Reading the interface of a CsgC minibinder

The surface this binder covers is a pair of exposed strand edges, with their neighbouring loops, on the curli assembly protein CsgC from Sphingomonadales. The binder is a 92-residue miniprotein that lays one of its own strands along each edge. All structures and effects on binding described here come from computation, and none from experiment.

Target sequence: MILPSCLAALLLPFASSTVPAMSDLPDALTLEVRQQGDTLEIQLIGDSPRTQQVSYLLEVTGQSSSRHRGKTTLAAHARTVLSTVRTTPGKSWCVRLLAEEEGREPYEILEGSCDAEG

Starting binder sequence: DEYEYEEKSKNGSRLVIQFYVEGQGPSFLLLNKKEAKEIFGISLEELDKILNDKKERKKFKKNFKKYEKRIKKYLKKKFGLKNVKIGDYLDD

The predicted pose of the binder on its target:
């Protein structure tokens, strides 16, 4: 009987799965909101460590409401201004970004006086 | 690349100036009273009325080219933006 440990066949199985979970990556879509006098400037920024398709809904609420939808491909490591909205919103305003990246749950970013209480 | 814009107000359609800065996605200026007067020479209320009347809206569209220079001048003066291209609005 030969038992010279012919189990050599295999080996180490699991070291191969070192990919971090997508939920651990920084958000590829962010907002930069600047207020200057009575003007509000909202920039939607794309900045991704990987090339991916993203989609977004940007809603700006104040004296009137506007919605800006987009779908585009972000190149890895290339900060891009995806959209800029300039408005004079009055005293109370809310900017809401609903963002979707490949392989991640959608997420939401809120700026200003957003009524989360509904 | 796909981009859509929608604006709603209590009183119907309003003019939003869409423009492009090189290397960026679409930019939008949501007009206020001062801007409507400075760029178009009329009140924001008058402009909104024009945009909500089909005949006046068509007439306004035919003349839009002459407003492009004023819009570019305003964007440069107010926001320091150079070399912008004004988008095709009023696509109805």
């Amino acid at each position: 009987m030969i038992l010279p440990s012919c189990l050599a066949a295999l080996l180490l199985p699991f070291a191969s799965s070192t990919v971090p979970a997508m939920s651990d990556l920084p958000d590829a879509l962010t907002l930069e909101v600047r207020q200057q006098g009575d003007t509000l400037e909202i920039q939607l920024i794309g900045d991704s460590p990987r090339t991916q398709q993203v989609s977004y809904l940007l809603e700006v609420t104040g004296q009137s409401s506007s919605r800006h939808r987009g779908k585009t491909t972000l190149a890895a490591h290339a900060r891009t201004v995806l959209s800029t909205v300039r408005t004079t919103p009055g005293k109370s305003w809310c900017v809401r970004l609903l963002a979707e990246e490949e392989g991640r749950e959608p997420y939401e970013i809120l700026e200003g006086s957003c009524d989360a209480e509904g | 690349d796909e981009y859509e814009y929608e604006e709603k107000s209590k009183n119907g359609s309003r003019l939003v100036i869409q423009f492009y800065v090189e290397g960026q996605g679409p930019s939008f200026l949501l007009l206020n009273k001062k801007e409507a007067k400075e760029i178009f020479g009329i009140s924001l209320e008058e402009l909104d009325k024009i945009l909500n009347d089909k005949k006046e809206r068509k007439k306004f569209k035919k003349n839009f080219k002459k407003y492009e220079k004023r819009i570019k001048k305003y964007l440069k003066k107010k926001f320091g933006l150079k070399n912008v291209k004004i988008g095709d609005y009023l696509d109805d």

At the start, the binder's first strand pairs with the target's Ser65 to Lys71 stretch, while its third strand and the loop before it follow the target from Val81 to Arg86. Each mutant is compared with the baseline, meaning the best design so far. Changes are always in the binder.

Mutant 1. If we introduce Asp1Gly/Glu7Lys, the prediction is roughly steady binding. Asp1 hydrogen-bonds to and rests against the target's Thr72, whereas glycine, with no side chain, only grazes that area. Glu7 hardly reaches the target's Ser64 to Ser66, and Lys7 makes no lasting contact. The terminal hydrogen bond seems dispensable in this setting, and the baseline stays.

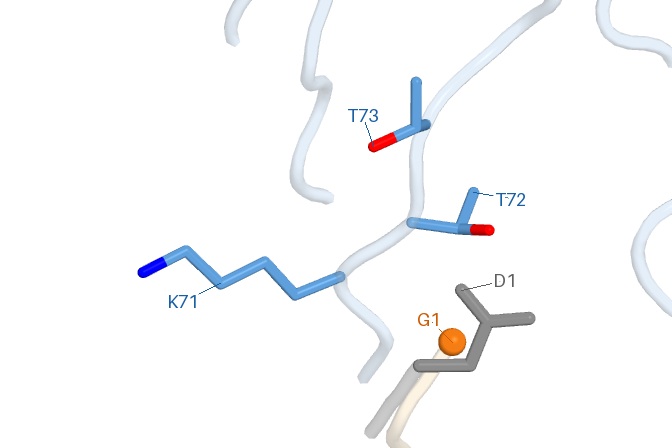
Asp1Gly near the target's Lys71, Thr72 and Thr73, with the old side chain in gray, the new one in orange and target residues in blue. The close-ups each come from a single predicted structure, whose polar contacts are dashed; some don't hold up in repeat predictions, and the text doesn't count them.

Mutant 2. Glu2Tyr/Tyr3His probably leaves the binder holding the target about as tightly, going by the model. Tyr2 keeps the backbone hydrogen bond to the target's Lys71 and lays its ring along Arg69 to Lys71. His3 still sits against the target's Tyr56 and adds a hydrogen bond to it, but loses the contact with Gly70. These gains and losses bring no net advantage, so neither change is kept.

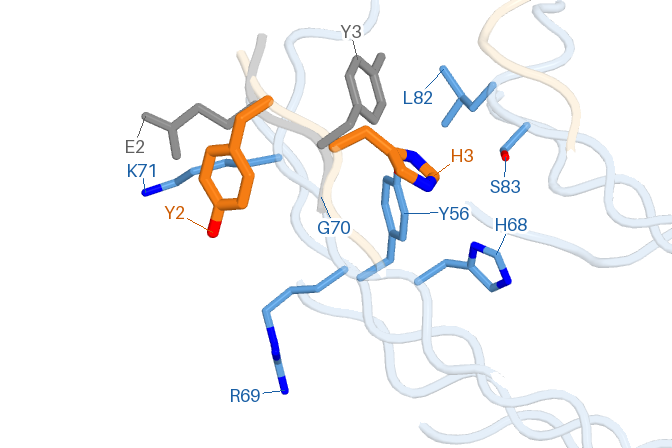
Glu2Tyr and Tyr3His, with target residues including Tyr56, Arg69, Gly70 and Lys71.

Mutant 3. When Ser27Tyr/Asn32Thr goes into the baseline, predicted binding is essentially unchanged. Tyr27 leans on the target's Thr84, as serine does. Thr32 gives up asparagine's hydrogen bond to the target's Thr88 but still touches it and also reaches Gln63. The binder shifts, gaining contact around the target's Val60 and Ser64 while losing it at Val81 and Ser83. This looks like an even trade, and the baseline stands.

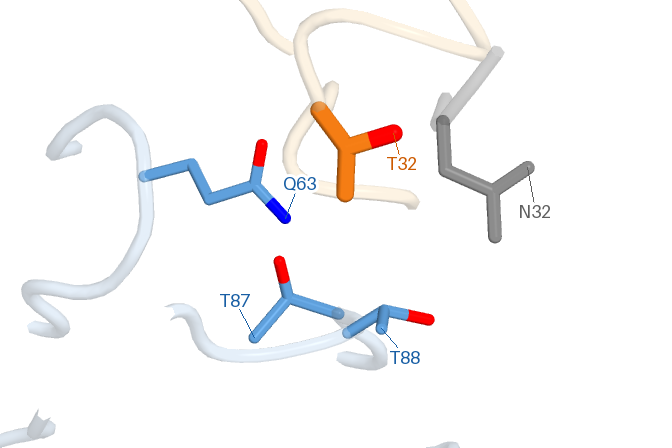
Asn32Thr beside the target's Gln63, Thr87 and Thr88.

Mutant 4. Following Glu4Leu/Phe28Leu, computed binding is greatly reduced. Glu4 pairs through its backbone with the target's Arg69, but Leu4 has no stable contact. Leu28 retains phenylalanine's backbone bonds to the target's Thr84 and Arg86 and its contact with His68, and also touches Val85. The binder moves, and its Asn32 loses the bond to Thr88. The broken strand pairing or the missing aromatic ring could be responsible, and both changes are dropped.

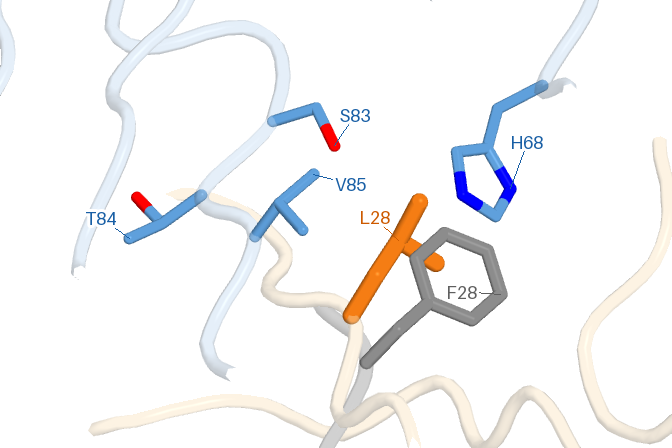
Phe28Leu among the target's His68, Ser83, Thr84 and Val85.

Mutant 5. Glu6Thr/Glu7Lys appears beneficial to predicted binding. Thr6 makes the same backbone bond to the target's Arg67 as glutamate, and position 7 still only brushes Ser64 to Ser66, so the contacts do not explain the gain. Threonine is branched close to the backbone and favors strand geometry, which may steady the pairing. Lys7 also features in the neutral first mutant, which hints at Thr6 without isolating it. Both changes enter the baseline.

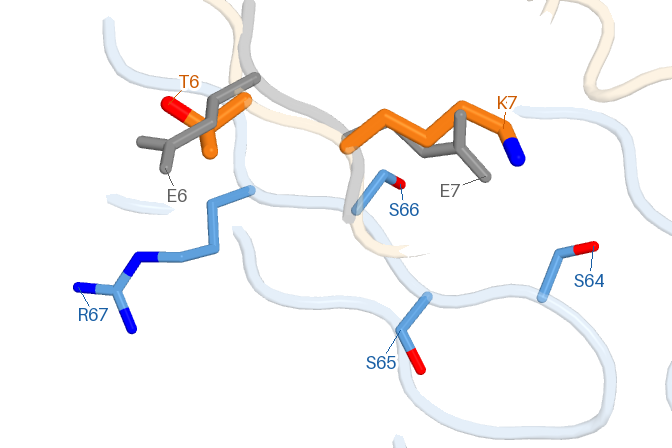
Glu6Thr and Glu7Lys alongside the target's Ser64, Ser65, Ser66 and Arg67.

Mutant 6. If we introduce Thr6Asn/Lys8Ile, we should expect looser binding. Asn6 loses the backbone bond to the target's Arg67, and Ile8 loses the one Lys8 makes to Ser65. Asparagine is a poorer strand former than threonine, so this end of the pairing may be fraying, though either change could contribute. The baseline keeps Thr6 and Lys8.

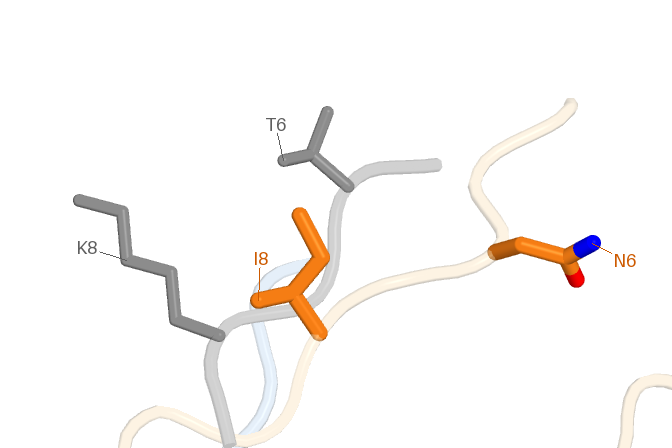
Thr6Asn and Lys8Ile, with the old binder laid onto the new pose and no target residue close enough to draw.

Mutant 7. Glu4Ile/Phe28Lys probably leaves the binder holding the target far less tightly, and the model cannot place it with confidence. In the baseline, Glu4 lies against the target's Arg69 and Phe28 against His68. The mutant removes an acid beside an arginine and puts a charge where a ring is tucked in. Either could be costly, but there are no reliable new contacts to check. The pair is discarded.

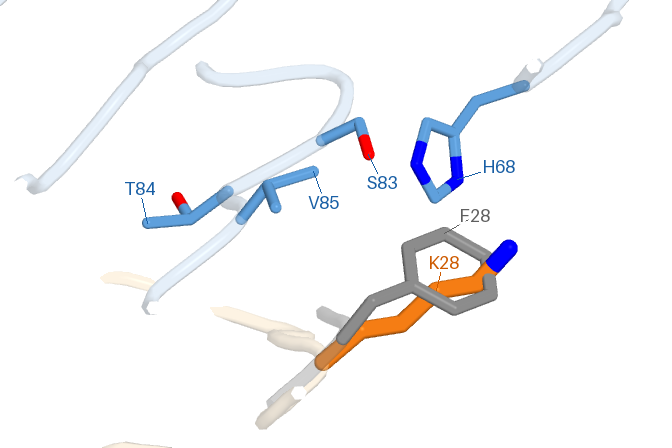
Phe28Lys with the target's His68, Ser83, Thr84 and Val85.

Mutant 8. When Phe28Gln/Leu30Ala is introduced, modelled binding is sharply weakened. Both positions keep their backbone pairing with the target, and Gln28 even adds a hydrogen bond to Ser83. However, Gln28 no longer covers His68, and Ala30 replaces leucine's packing against Thr87 with a backbone bond. Binder Lys8 also ends up near the like-charged target Arg67. I infer that hydrogen bonds cannot make up for the lost nonpolar bulk on this strand. Neither change is retained.

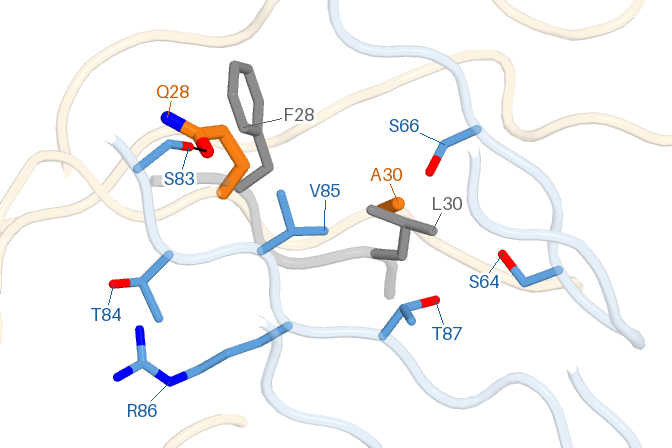
Phe28Gln and Leu30Ala near target residues including Ser64, Ser66 and Ser83 to Thr87.

Mutant 9. Following Glu4Ser/Lys8Asp, predicted binding is reduced. Ser4 keeps the backbone bond to the target's Arg69 but no longer packs against it, presumably because it is too short. Asp8 loses the backbone bond to Ser65 and only skims Arg67, forming no salt bridge despite the opposite charge. Each change costs a contact, and the baseline is unchanged.

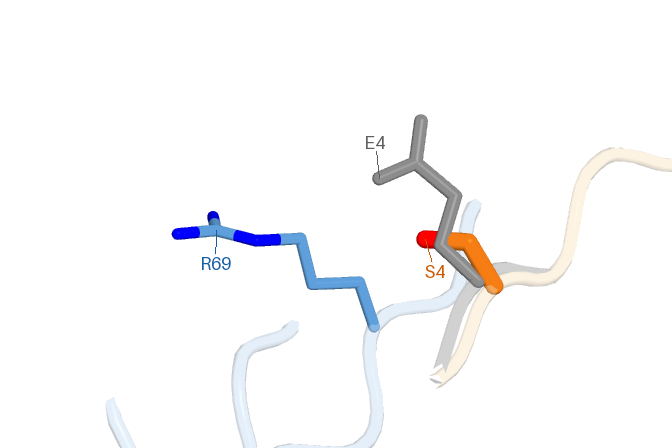
Glu4Ser opposite the target's Arg69.

Mutant 10. Phe28Tyr/Asn32Gly appears beneficial to binding in the model. Tyr28 preserves the backbone pairing and the ring against the target's His68, and now also touches Val85. Gly32 gives up the hydrogen bond to Thr88. The binder settles differently: its Leu30 reaches the target's Val60 and Ser65 and its Leu15 meets Ser64, while its Lys8 lets go of Ser65. Glycine's flexibility may permit this closer fit, but its share cannot be separated from tyrosine's. Both changes are carried forward.

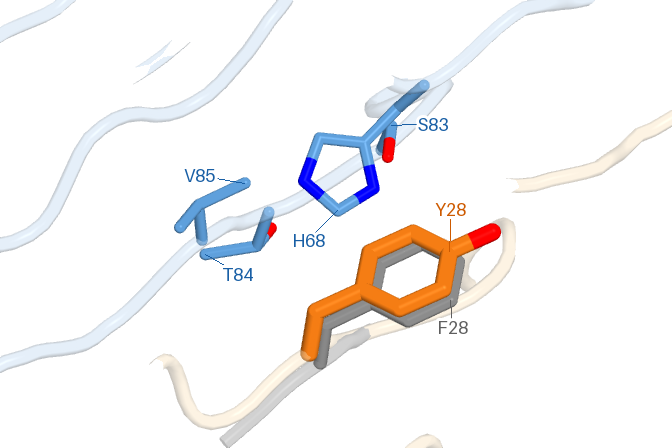
Phe28Tyr beside the target's His68, Ser83, Thr84 and Val85.

Mutant 11. If we introduce Tyr74Phe/Leu81Met, expected binding holds about steady. Position 74, in the binder's third helix, is only in glancing contact with the target's Thr88, with or without the hydroxyl. Met81 lies against the target's Arg86 as leucine does. These conservative swaps preserve approximate size and nonpolar character, which probably explains the tolerance. The baseline stays.

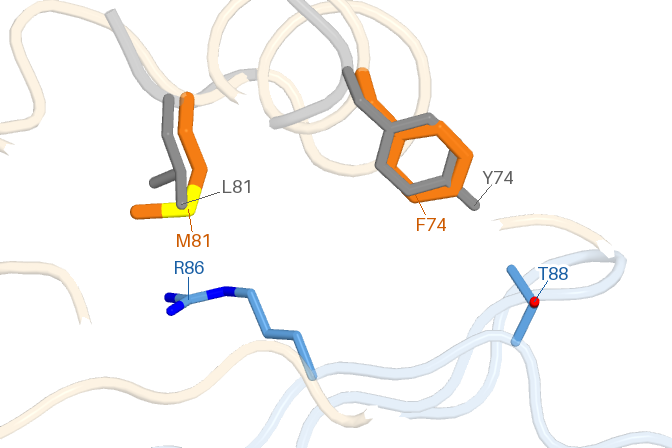
Tyr74Phe and Leu81Met with the target's Arg86 and Thr88.

Mutant 12. Glu4Asp/Leu29Phe probably leaves the binder gripping the target less tightly, according to the prediction. Asp4 keeps the charge and the backbone bond to the target's Arg69, and Phe29 makes fuller contact with Arg86 than leucine does. Yet binder Leu30 loses its packing on Val60 and its bond to Thr87, and binder Leu15 leaves Ser64. The larger ring may disturb its neighbour, or aspartate may suit the strand poorly. The mutant is set aside.

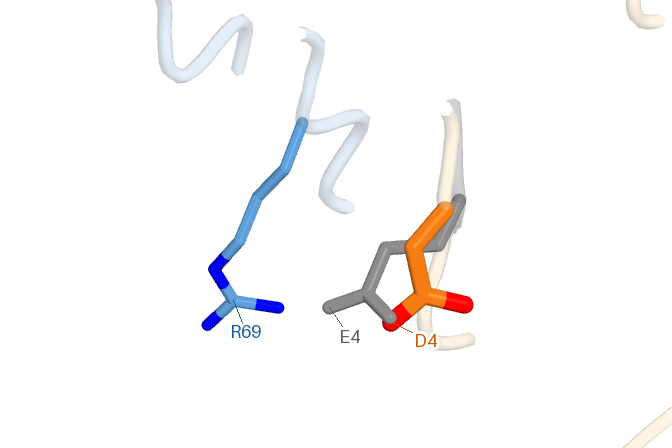
Glu4Asp across from the target's Arg69.

Mutant 13. When Glu2Gln/Gln24Glu is added to the baseline, computed binding is left much the same. Gln2 maintains the backbone bond to the target's Lys71. Glu24 still touches Val81 and gains hydrogen bonds to Gln43 and Thr84, plus a salt bridge with Arg86. That looks attractive, but charged groups must shed water to pair up, which may cancel the benefit. Neither change is adopted.

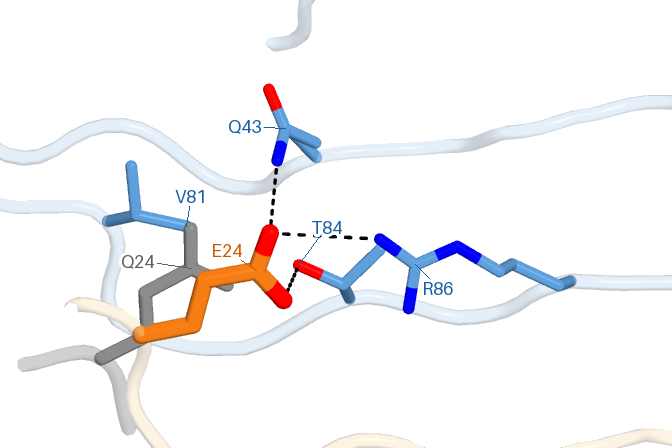
Gln24Glu with the target's Gln43, Val81, Thr84 and Arg86.

Mutant 14. Following Glu2Arg/Leu44Gln, predicted binding falls steeply. Arg2 still pairs with the backbone of the target's Lys71, though it brings a positive charge to an already basic strand. Leu44, in the binder's second helix, rests on the target's Gln63, and Gln44 does not. Binder Lys33 also loses Gln63, Leu15 loses Ser64, and Lys8 comes close to Arg67. Charge repulsion and weaker support for the target's loop are both plausible causes. The baseline is kept.

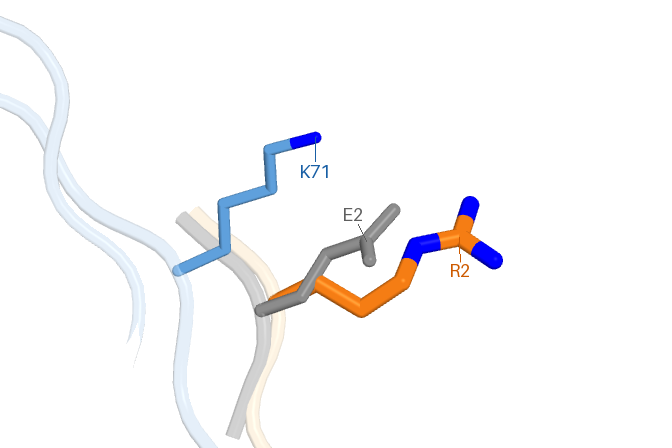
Glu2Arg next to the target's Lys71.

Mutant 15. Tyr28Lys/Leu30Lys appears severely detrimental to predicted binding, and no trustworthy placement of the binder emerges. In the baseline, Tyr28 covers the target's His68 and Val85, while Leu30 fits among Val60, Ser64, Ser65 and Thr87. Two lysines would probably have to bury their charges in this largely uncharged patch. Neither is kept.

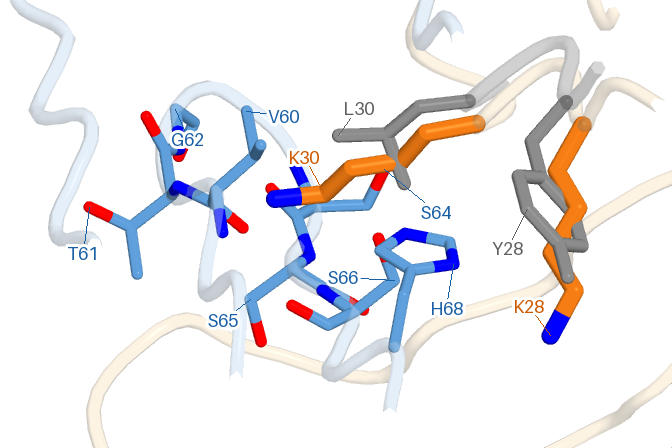
Tyr28Lys and Leu30Lys laid onto the earlier design's pose, with target residues including Val60, Ser64, Ser65 and His68.

Mutant 16. If we introduce Phe19Met/Tyr74Lys, the model points to much looser binding. Phe19, on the binder's second strand, lies against the target's Arg86, which Met19 scarcely reaches. Lys74 loses even the faint contact with Thr88. The binder shifts, pulling its Leu15 off the target's Ser64 and its Leu30 off Val60 and Ser64. Since phenylalanine is tolerated at 74, the rings may help support the binder's own fold, though that is an inference. Both changes are dropped.

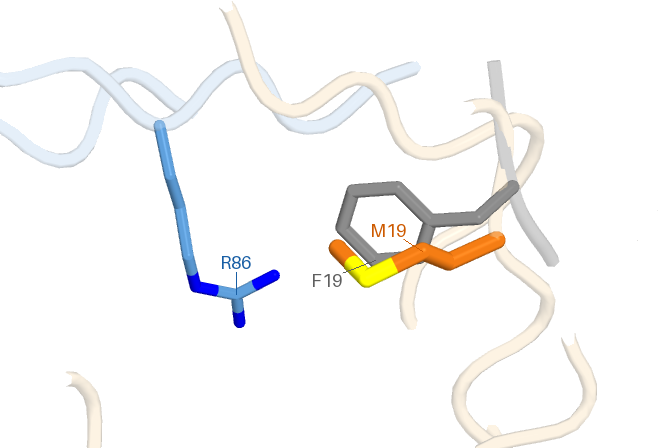
Phe19Met beside the target's Arg86.

The best design overall is mutant 10, which carries Glu6Thr/Glu7Lys/Phe28Tyr/Asn32Gly. It is predicted to bind far better than the starting design, and its interface is modelled with confidence.

Final binder sequence: DEYEYTKKSKNGSRLVIQFYVEGQGPSYLLLGKKEAKEIFGISLEELDKILNDKKERKKFKKNFKKYEKRIKKYLKKKFGLKNVKIGDYLDD

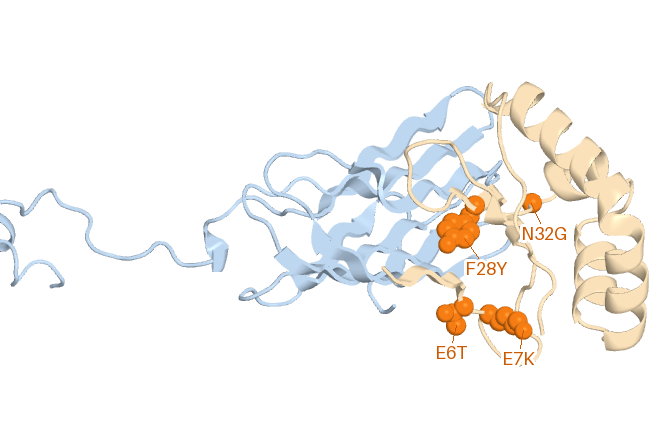
The final complex, with the target in pale blue, the binder in pale orange and side chains that differ from the start as orange spheres.

What the predictions favor for this target is backbone pairing along both strand edges, with nonpolar packing between them. Binder positions 2, 4 and 6 pair with the target's Lys71, Arg69 and Arg67. Threonine is preferred at 6, and every mutant replacing Glu4 fares worse, though always with a second change. On the other edge, the favored residues are an aromatic at binder position 28, over the target's His68 and Val85, and leucine at 30, reaching Val60 and Thr87. Glycine at 32 accompanies the best fit. Around this core, the binder's Phe19, Phe79 and Leu81 cover the target's Arg86, its Leu44 supports Gln63, and its Lys34 and Lys78 form salt bridges with Asp38.

The predictions argue against charged or polar replacements at 28 and 30, shrinking Leu30, and trading away the rings at 19 and 74 together. Added positive charge at position 2 is also suspect. Extra hydrogen bonds around the rim bring no evident gain, so the strand pairing and central packing take priority.